Engineer: The target is a zinc-binding protein from Archaea.

Target sequence: MVRNVNENSQKENEKEILLVSCSGASNTGTLSDCVVRELVNENPKKYKLLCLPALALGRKNAMESLKNASHIIVLDGCAMKCATQILQEKGRSPDVSIELAKDCGIKKNMIPTCEKEDVKKIKELVKRATENW

Starting nanobody, numbered sequentially along the chain: QVQLQESGGGLVQAGGSLRLSCVASGRLDSDIVMVWFRQAPGKERKFVAAIPDGHTLYAESVKGRFTISRDNAKNTVHLQMNSLKPEDTAVYYCHSYHTVTKASYWGKGTQVTVSS

A model of the two together, with the target as the first chain:
């Protein structure tokens, strides 16, 4: 159901942070997916997940989410930065962009698993970047 | 209780540099993430850079211009700000977060003003 007016002042005061992951096939792409999904599940009032394929296709709800987001954080697995490029093609640059292989020193391989210690470390970085958003 | 004291702010012309320092009253161990935030007049406080032990993270707007560094022996974190722009004008806050105890502390901030 689409609300007609901005009647809930609590929702207008909440700062929504849009999380975007490349969710690629490598270990670092898989890690990007694991991190963003754990953050959203842990705090769904603060973090919202963007459907990157829907954005790439220009779907209305994804475009509106991008337009209305107060802040955008992108996790890309490698230097290709596919998620960042898709955002930029749709007119928005991220506020924070993490390239997991480079910025977190994780050697890329093609094993699609999430190392628990890596997930914990990267979640903490995102939480610190968004501490007062 | 940890107290954080920022220094190094001031007035600088665009293209110039400043080096901010943040001294902590307590030990900076490997479980502490040190963070710089900034707040422009009338705007929300925004992330600038973070340094957990061993790694760094930057806001996209400052990548390549700002460098965060940490000296645990001196309980100090620095923010080297190069190629400053008027949009970097803000109060810069030092923040510490202990990942185990969840203790969180803020400095009082230091003003950086970048003129055209």
């Amino acid at each position: 159901m689409v609300r007609n007016v901005n009647e809930n002042s609590q929702k207008e005061n909440e700062k929504e942070i849009l999380l975007v992951s490349c969710s690629g096939a490598s270990n670092t792409g898989t890690l990007s997916d694991c991190v963003v999904r754990e953050l959203v599940n842990e705090n769904p009032k603060k973090y919202k997940l963007l459907c990157l394929p829907a954005l790439a296709l220009g779907r209305k709800n994804a475009m509106e989410s991008l337009k209305n987001a107060s802040h955008i954080i992108v996790l890309d697995g490698c230097a290709m930065k596919c998620a960042t490029q898709i955002l930029q093609e749709k007119g928005r640059s991220p506020d924070v962009s993490i390239e997991l292989a480079k910025d977190c020193g994780i050697k890329k391989n093609m094993i699609p698993t999430c190392e628990k210690e890596d997930v914990k470390k990267i979640k903490e970085l995102v939480k610190r970047a968004t501490e007062n958003w | 209780q940890v107290q954080l004291q920022e220094s190094g702010g001031g007035l600088v012309q665009a293209g110039g540099s400043l080096r901010l320092s943040c001294v902590a009253s307590g030990r900076l161990d490997s479980d502490i993430v040190m963070v710089w935030f900034r707040q422009a007049p009338g705007k929300e406080r925004k992330f600038v850079a973070a340094i957990p032990d061993g790694h760094t993270l930057y806001a996209e707007s400052v990548k390549g211009r700002f460098t965060i560094s940490r000296d645990n022996a001196k309980n100090t974190v620095h923010l080297q700000m190069n190629s400053l722009k008027p949009e970097d004008t803000a109060v810069y806050y030092c923040h510490s977060y202990h990942t185990v105890t969840k203790a969180s502390y803020w400095g009082k901030g230091t003003q950086v003003t970048v003129s055209s």

Analyst: All structures and binding changes here come from a model's prediction of each variant's interface, not from measurement.

Engineer: The first step is Ser104→Thr, in the binder's CDR3. What happens?

Analyst: Computed binding goes down, so the starting design remains the incumbent. Ser104 only grazes target Glu131, and with threonine the binder has no reliable placement. That faint contact doesn't explain why an extra methyl group matters.

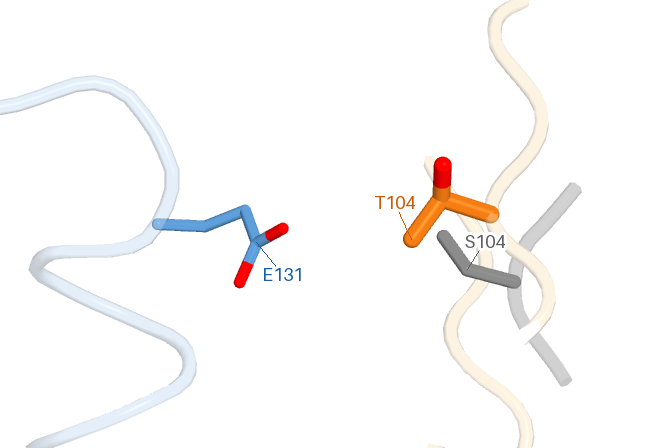
Ser104→Thr near target Glu131, with the old side chain gray, the new one orange and target residues blue. The close-ups each come from a single predicted structure, whose polar contacts are dashed; the discussion ignores those that don't recur across predictions.

Engineer: What about Leu57→Ser in CDR2 together with Tyr97→Leu in CDR3?

Analyst: The calculation disfavors the pair. In the incumbent, Leu57 rests against target Val96, Ile98 and Leu125, while Tyr97 lies against target Glu124 and Arg128. The variant's position is uncertain. Losing either the hydrophobic leucine or the aromatic ring could be responsible.

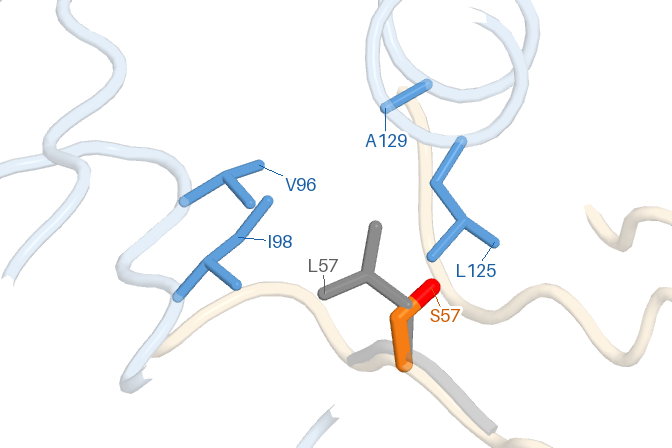
Leu57→Ser, overlaid on the earlier design's pose, with target Val96, Ile98, Leu125 and Ala129.

Engineer: And Val33→Asp, in CDR1?

Analyst: It is predicted to destabilize the complex. Val33 sits against target Arg128. Aspartate could in principle pair with that arginine, but no dependable arrangement emerges, which suggests that nonpolar contact is worth more here than an opposite charge.

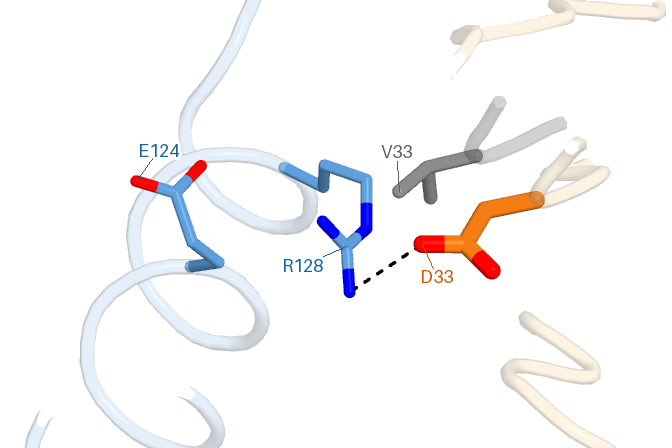
Val33→Asp beside target Glu124 and Arg128.

Engineer: How does His95→Tyr in CDR3 fare?

Analyst: It lowers computed binding. The histidine just brushes target Glu131, and the tyrosine variant cannot be placed with confidence. The larger ring may fit poorly, though the contacts give no clear cause.

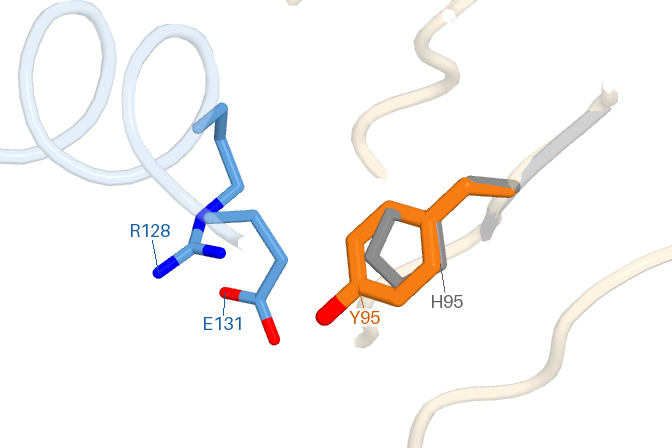
His95→Tyr, overlaid on the earlier design's pose, with target Arg128 and Glu131.

Engineer: Suppose two CDR2 neighbors change, Thr56→Met and Leu57→Phe?

Analyst: That combination is disfavored by the calculation. Thr56 has only marginal contact with target Asp103, while Leu57 occupies the hydrophobic patch around target Ile98. The variant yields no trustworthy geometry. Phenylalanine might be too bulky for the patch, but methionine could also be at fault.

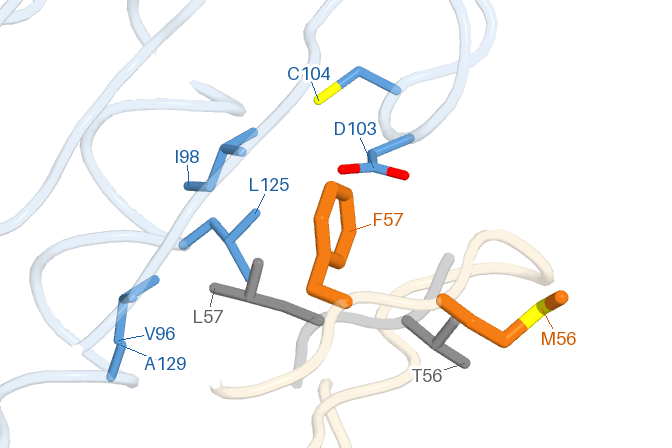
Thr56→Met and Leu57→Phe among target Val96, Ile98, Asp103, Cys104, Leu125 and Ala129.

Engineer: What if Leu57→Phe comes with His95→Lys in CDR3?

Analyst: Computed binding falls, and the starting design is still the incumbent. The model is too unsure of the complex to say what replaces leucine's packing or histidine's light touch on target Glu131. Both phenylalanine variants lose, hinting that the patch prefers leucine, but neither isolates that mutation.

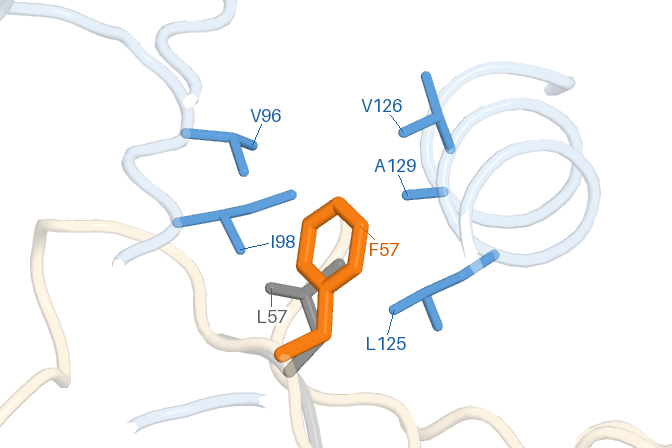
Leu57→Phe with target Val96, Ile98, Leu125, Val126 and Ala129.

Engineer: What does Ala59→Gln do in CDR2?

Analyst: The prediction is a less stable complex. Ala59 lies just within reach of target Asp95 and Val96, and the glutamine variant has no convincing fit. Room for a longer side chain may be limited, but the contacts don't establish that.

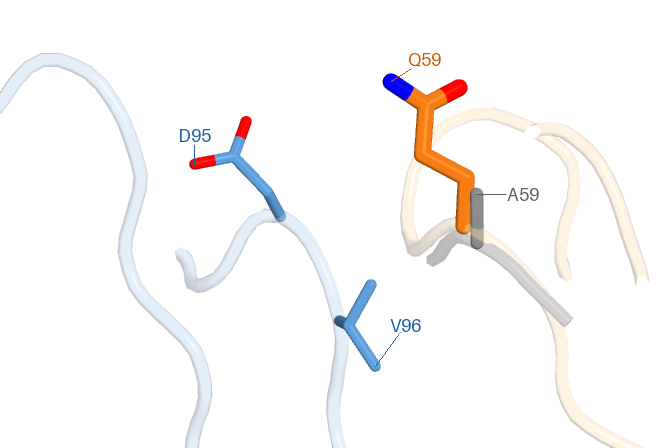
Ala59→Gln near target Asp95 and Val96.

Engineer: And Pro52→Arg, also in CDR2?

Analyst: Computed binding goes up sharply, and this becomes the incumbent. Proline lies against target Leu125, whereas arginine lies along target Lys121. Binder Asp53 gains packing and a salt bridge with that lysine, and binder Val33 reaches target Glu124. Binder Lys63 also escapes the nearby like charge of target Lys81. In exchange, binder His55 loses its hydrogen bond to the target's Lys121, and binder Trp106 leaves target Asn132.

Since arginine and lysine are both positive, attraction between them cannot explain the gain. More plausibly, removing proline's backbone constraint lets the loop settle differently.

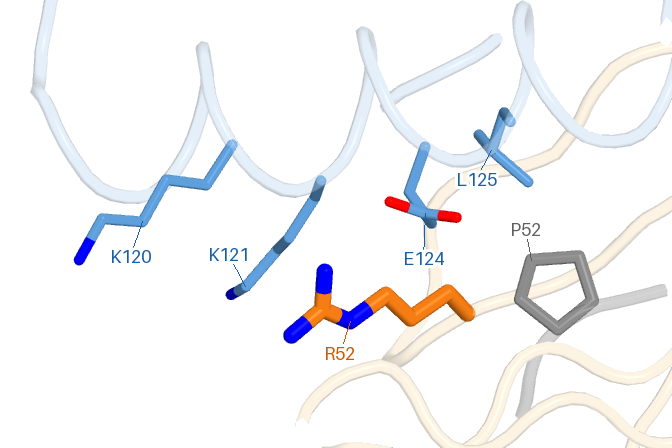
Pro52→Arg with target Lys120, Lys121, Glu124 and Leu125.

Engineer: On that incumbent, what about Tyr97→Leu with Thr99→Ser in CDR3?

Analyst: The calculation strongly disfavors them. Both original residues press against target Glu124, and the tyrosine also covers target Arg128. The variant's contacts cannot be read reliably. Smaller side chains probably cover this helix less well, though their separate effects are unknown.

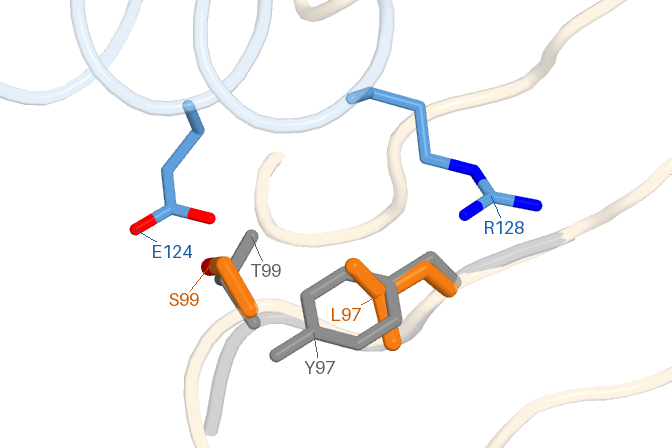
Tyr97→Leu and Thr99→Ser beside target Glu124 and Arg128.

Engineer: How does Gly54→Ser in CDR2 turn out?

Analyst: It is predicted to stabilize the complex greatly, so Ser54 joins Arg52 in the incumbent. Glycine skims target Asp103, and serine extends that light contact to target Cys104 and Gly105. Binder Asp53 meanwhile loses its packing on target Lys121. These small changes don't account for so large a gain. Serine may help by restricting a flexible loop.

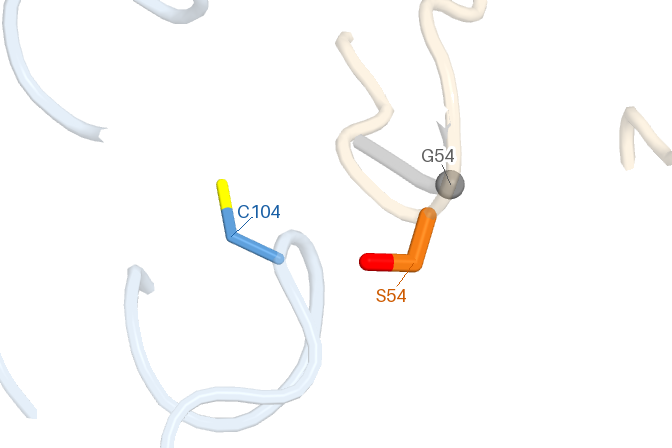
Gly54→Ser next to target Cys104.

Engineer: What happens with Val35→Asp, in CDR1?

Analyst: Computed binding drops, so valine stays. Its packing against target Arg128 gives way to a salt bridge, and binder Phe47 and His95 also gain contacts with that arginine. However, binder Val33 and Tyr97 lose target Glu124, Phe47 loses target Val96, and binder Arg52 approaches the like charge of target Lys120. The new ion pair apparently cannot repay the disturbed packing and the cost of taking aspartate out of water.

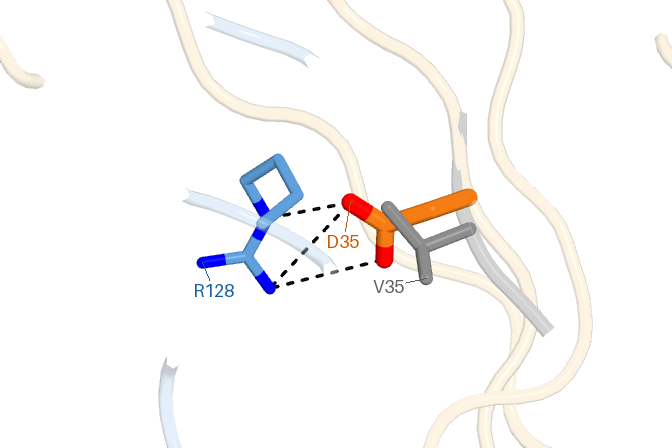
Val35→Asp beside target Arg128.

Engineer: And Tyr97→Phe alone, in CDR3?

Analyst: Computed binding is essentially unchanged, and the incumbent keeps tyrosine. Phenylalanine meets the same target residues, Glu124 and Arg128, suggesting that the ring does the work and the hydroxyl adds little.

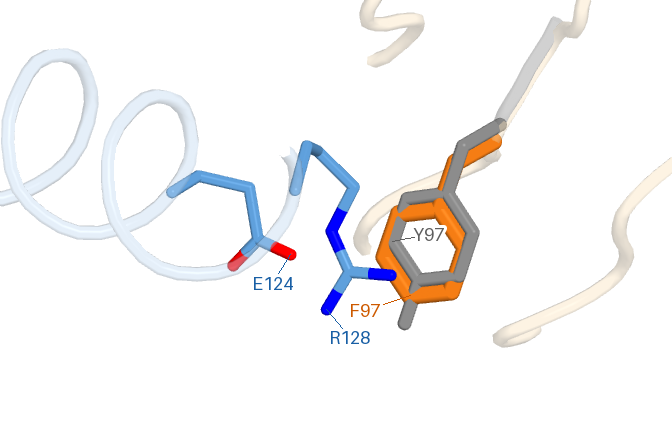
Tyr97→Phe with target Glu124 and Arg128.

Engineer: What about Thr56→Ala in CDR2?

Analyst: The calculation has no real preference, so threonine remains. In this incumbent, Thr56 hydrogen-bonds to the backbone of target Asp103 through both its own backbone and its side chain. Alanine keeps the backbone bond, and binder Lys63 gains packing against target Ser97. The side-chain bond therefore looks dispensable.

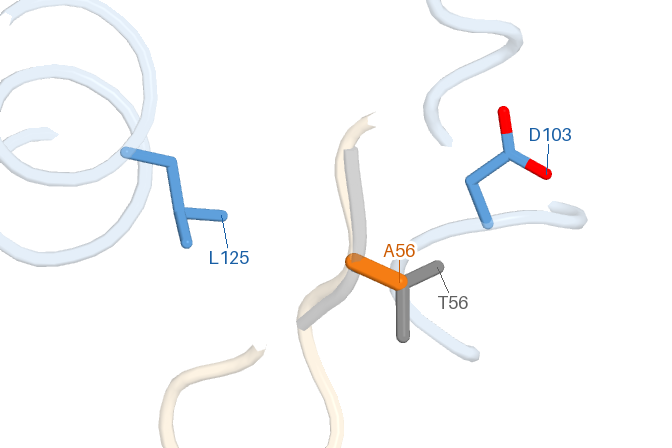
Thr56→Ala with target Asp103 and Leu125.

Engineer: How do His55→Phe and Tyr58→Trp fare together in CDR2?

Analyst: They are favored by the calculation, and both enter the incumbent. His55 contacts target Cys104, Lys121 and Ile122 and hydrogen-bonds to target Asp118. Phenylalanine gives up that bond but keeps the packing, extending it to target Ile106 and Asp118. Tyr58 scarcely reaches target Val96 and Ser97, whereas Trp58 makes a backbone-to-backbone hydrogen bond with that serine.

Nearby, binder Lys63 shifts its hydrogen bond from the serine's backbone to its side chain, and binder Glu60 loses packing on target Asp95. A better-filled, partly hydrophobic pocket and closer pairing with the target strand could each contribute, so neither mutation earns sole credit.

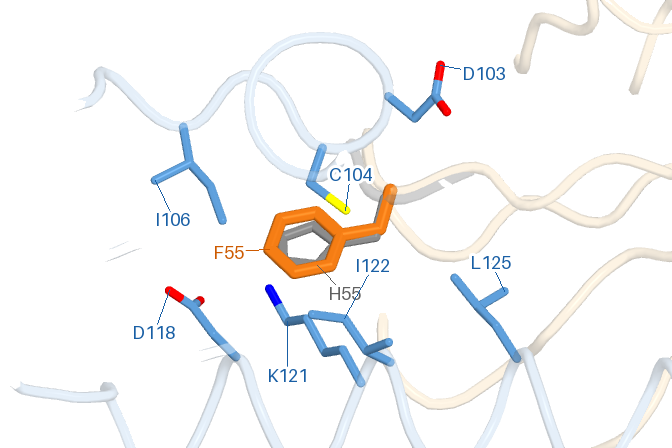
His55→Phe among target Cys104, Ile106, Asp118, Lys121 and Ile122.

Engineer: What does Arg52→Leu do in that loop?

Analyst: Predicted stability stays about level, and arginine is retained. Leucine keeps the contact with target Lys121 and adds target Leu125. Binder Asp53 regains packing on the lysine, while binder Val33 and Tyr97 lose target Glu124. This supports the idea that the earlier gain comes from replacing proline, with no need for a positive charge.

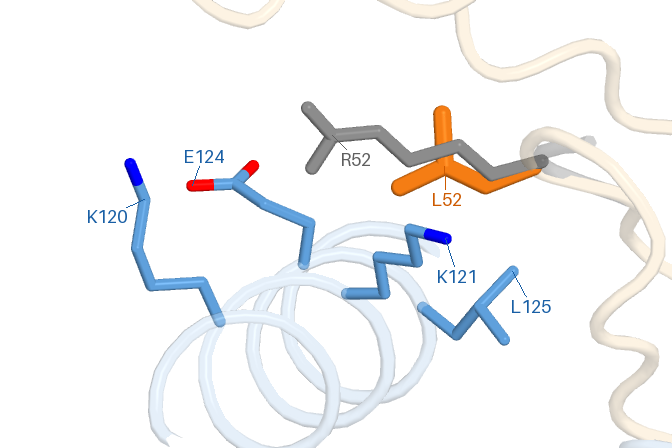
Arg52→Leu with target Lys120, Lys121, Glu124 and Leu125.

Engineer: And Ser54→Lys in CDR2 with Tyr97→Ile in CDR3?

Analyst: Computed binding goes down steeply, and the incumbent stands. Lysine, like serine, only grazes target Asp103 and Cys104. Isoleucine holds target Arg128 but loses Glu124. Binder Trp58 also loses its backbone bond to target Ser97, although binder Lys63 regains its bond to that backbone and binder Glu60 again rests on target Asp95. The missing ring, a shifted CDR2 or both may be responsible.

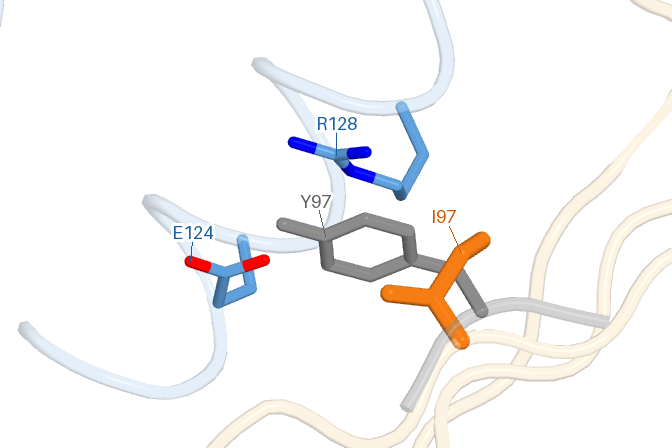
Tyr97→Ile beside target Glu124 and Arg128.

Engineer: Which design is best overall?

Analyst: The one carrying Pro52→Arg, Gly54→Ser, His55→Phe and Tyr58→Trp, all in CDR2. Its computed binding is far above the start's, and its interface is predicted with confidence.

Final sequence: QVQLQESGGGLVQAGGSLRLSCVASGRLDSDIVMVWFRQAPGKERKFVAAIRDSFTLWAESVKGRFTISRDNAKNTVHLQMNSLKPEDTAVYYCHSYHTVTKASYWGKGTQVTVSS

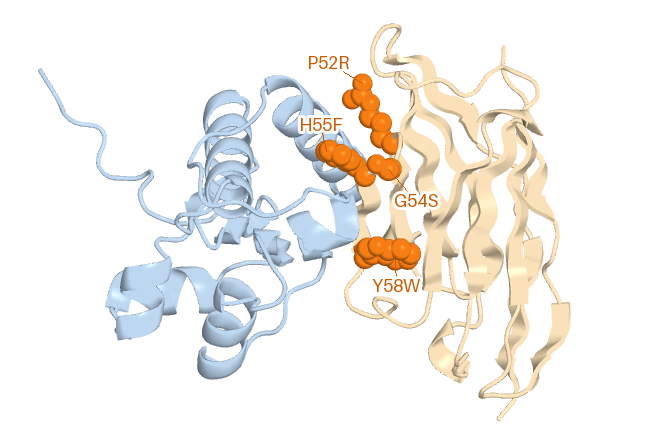
The final complex, with the target pale blue, the binder pale orange and side chains that differ from the start as orange spheres.

Engineer: So what does this target want from a binder?

Analyst: The predictions favor hydrophobic packing bordered by backbone hydrogen bonds. Binder Leu57 covers target Val96, Ile98, Leu125 and Val126, with framework Phe47 alongside. Binder Phe55, favored together with Trp58, sits between the target's Cys104 loop and its helix. Binder Thr56, Trp58 and Glu60 pair their backbones with target Asp103, Ser97 and Asp95, respectively. Salt bridges link binder Asp53 to target Lys121 and binder Lys63 to target Asp103.

In the binder, the calculation prefers arginine or leucine to proline at 52, and serine to glycine at 54. Facing target Glu124 and Arg128, it favors valines at 33 and 35 and accepts either tyrosine or phenylalanine at 97.

The predictions argue against aspartate at binder positions 33 and 35, despite the nearby target arginine, and against the larger residues tried at 59, 95 and 104. Replacing Leu57 or removing the ring at 97 also looks risky, though that evidence comes only from paired mutations.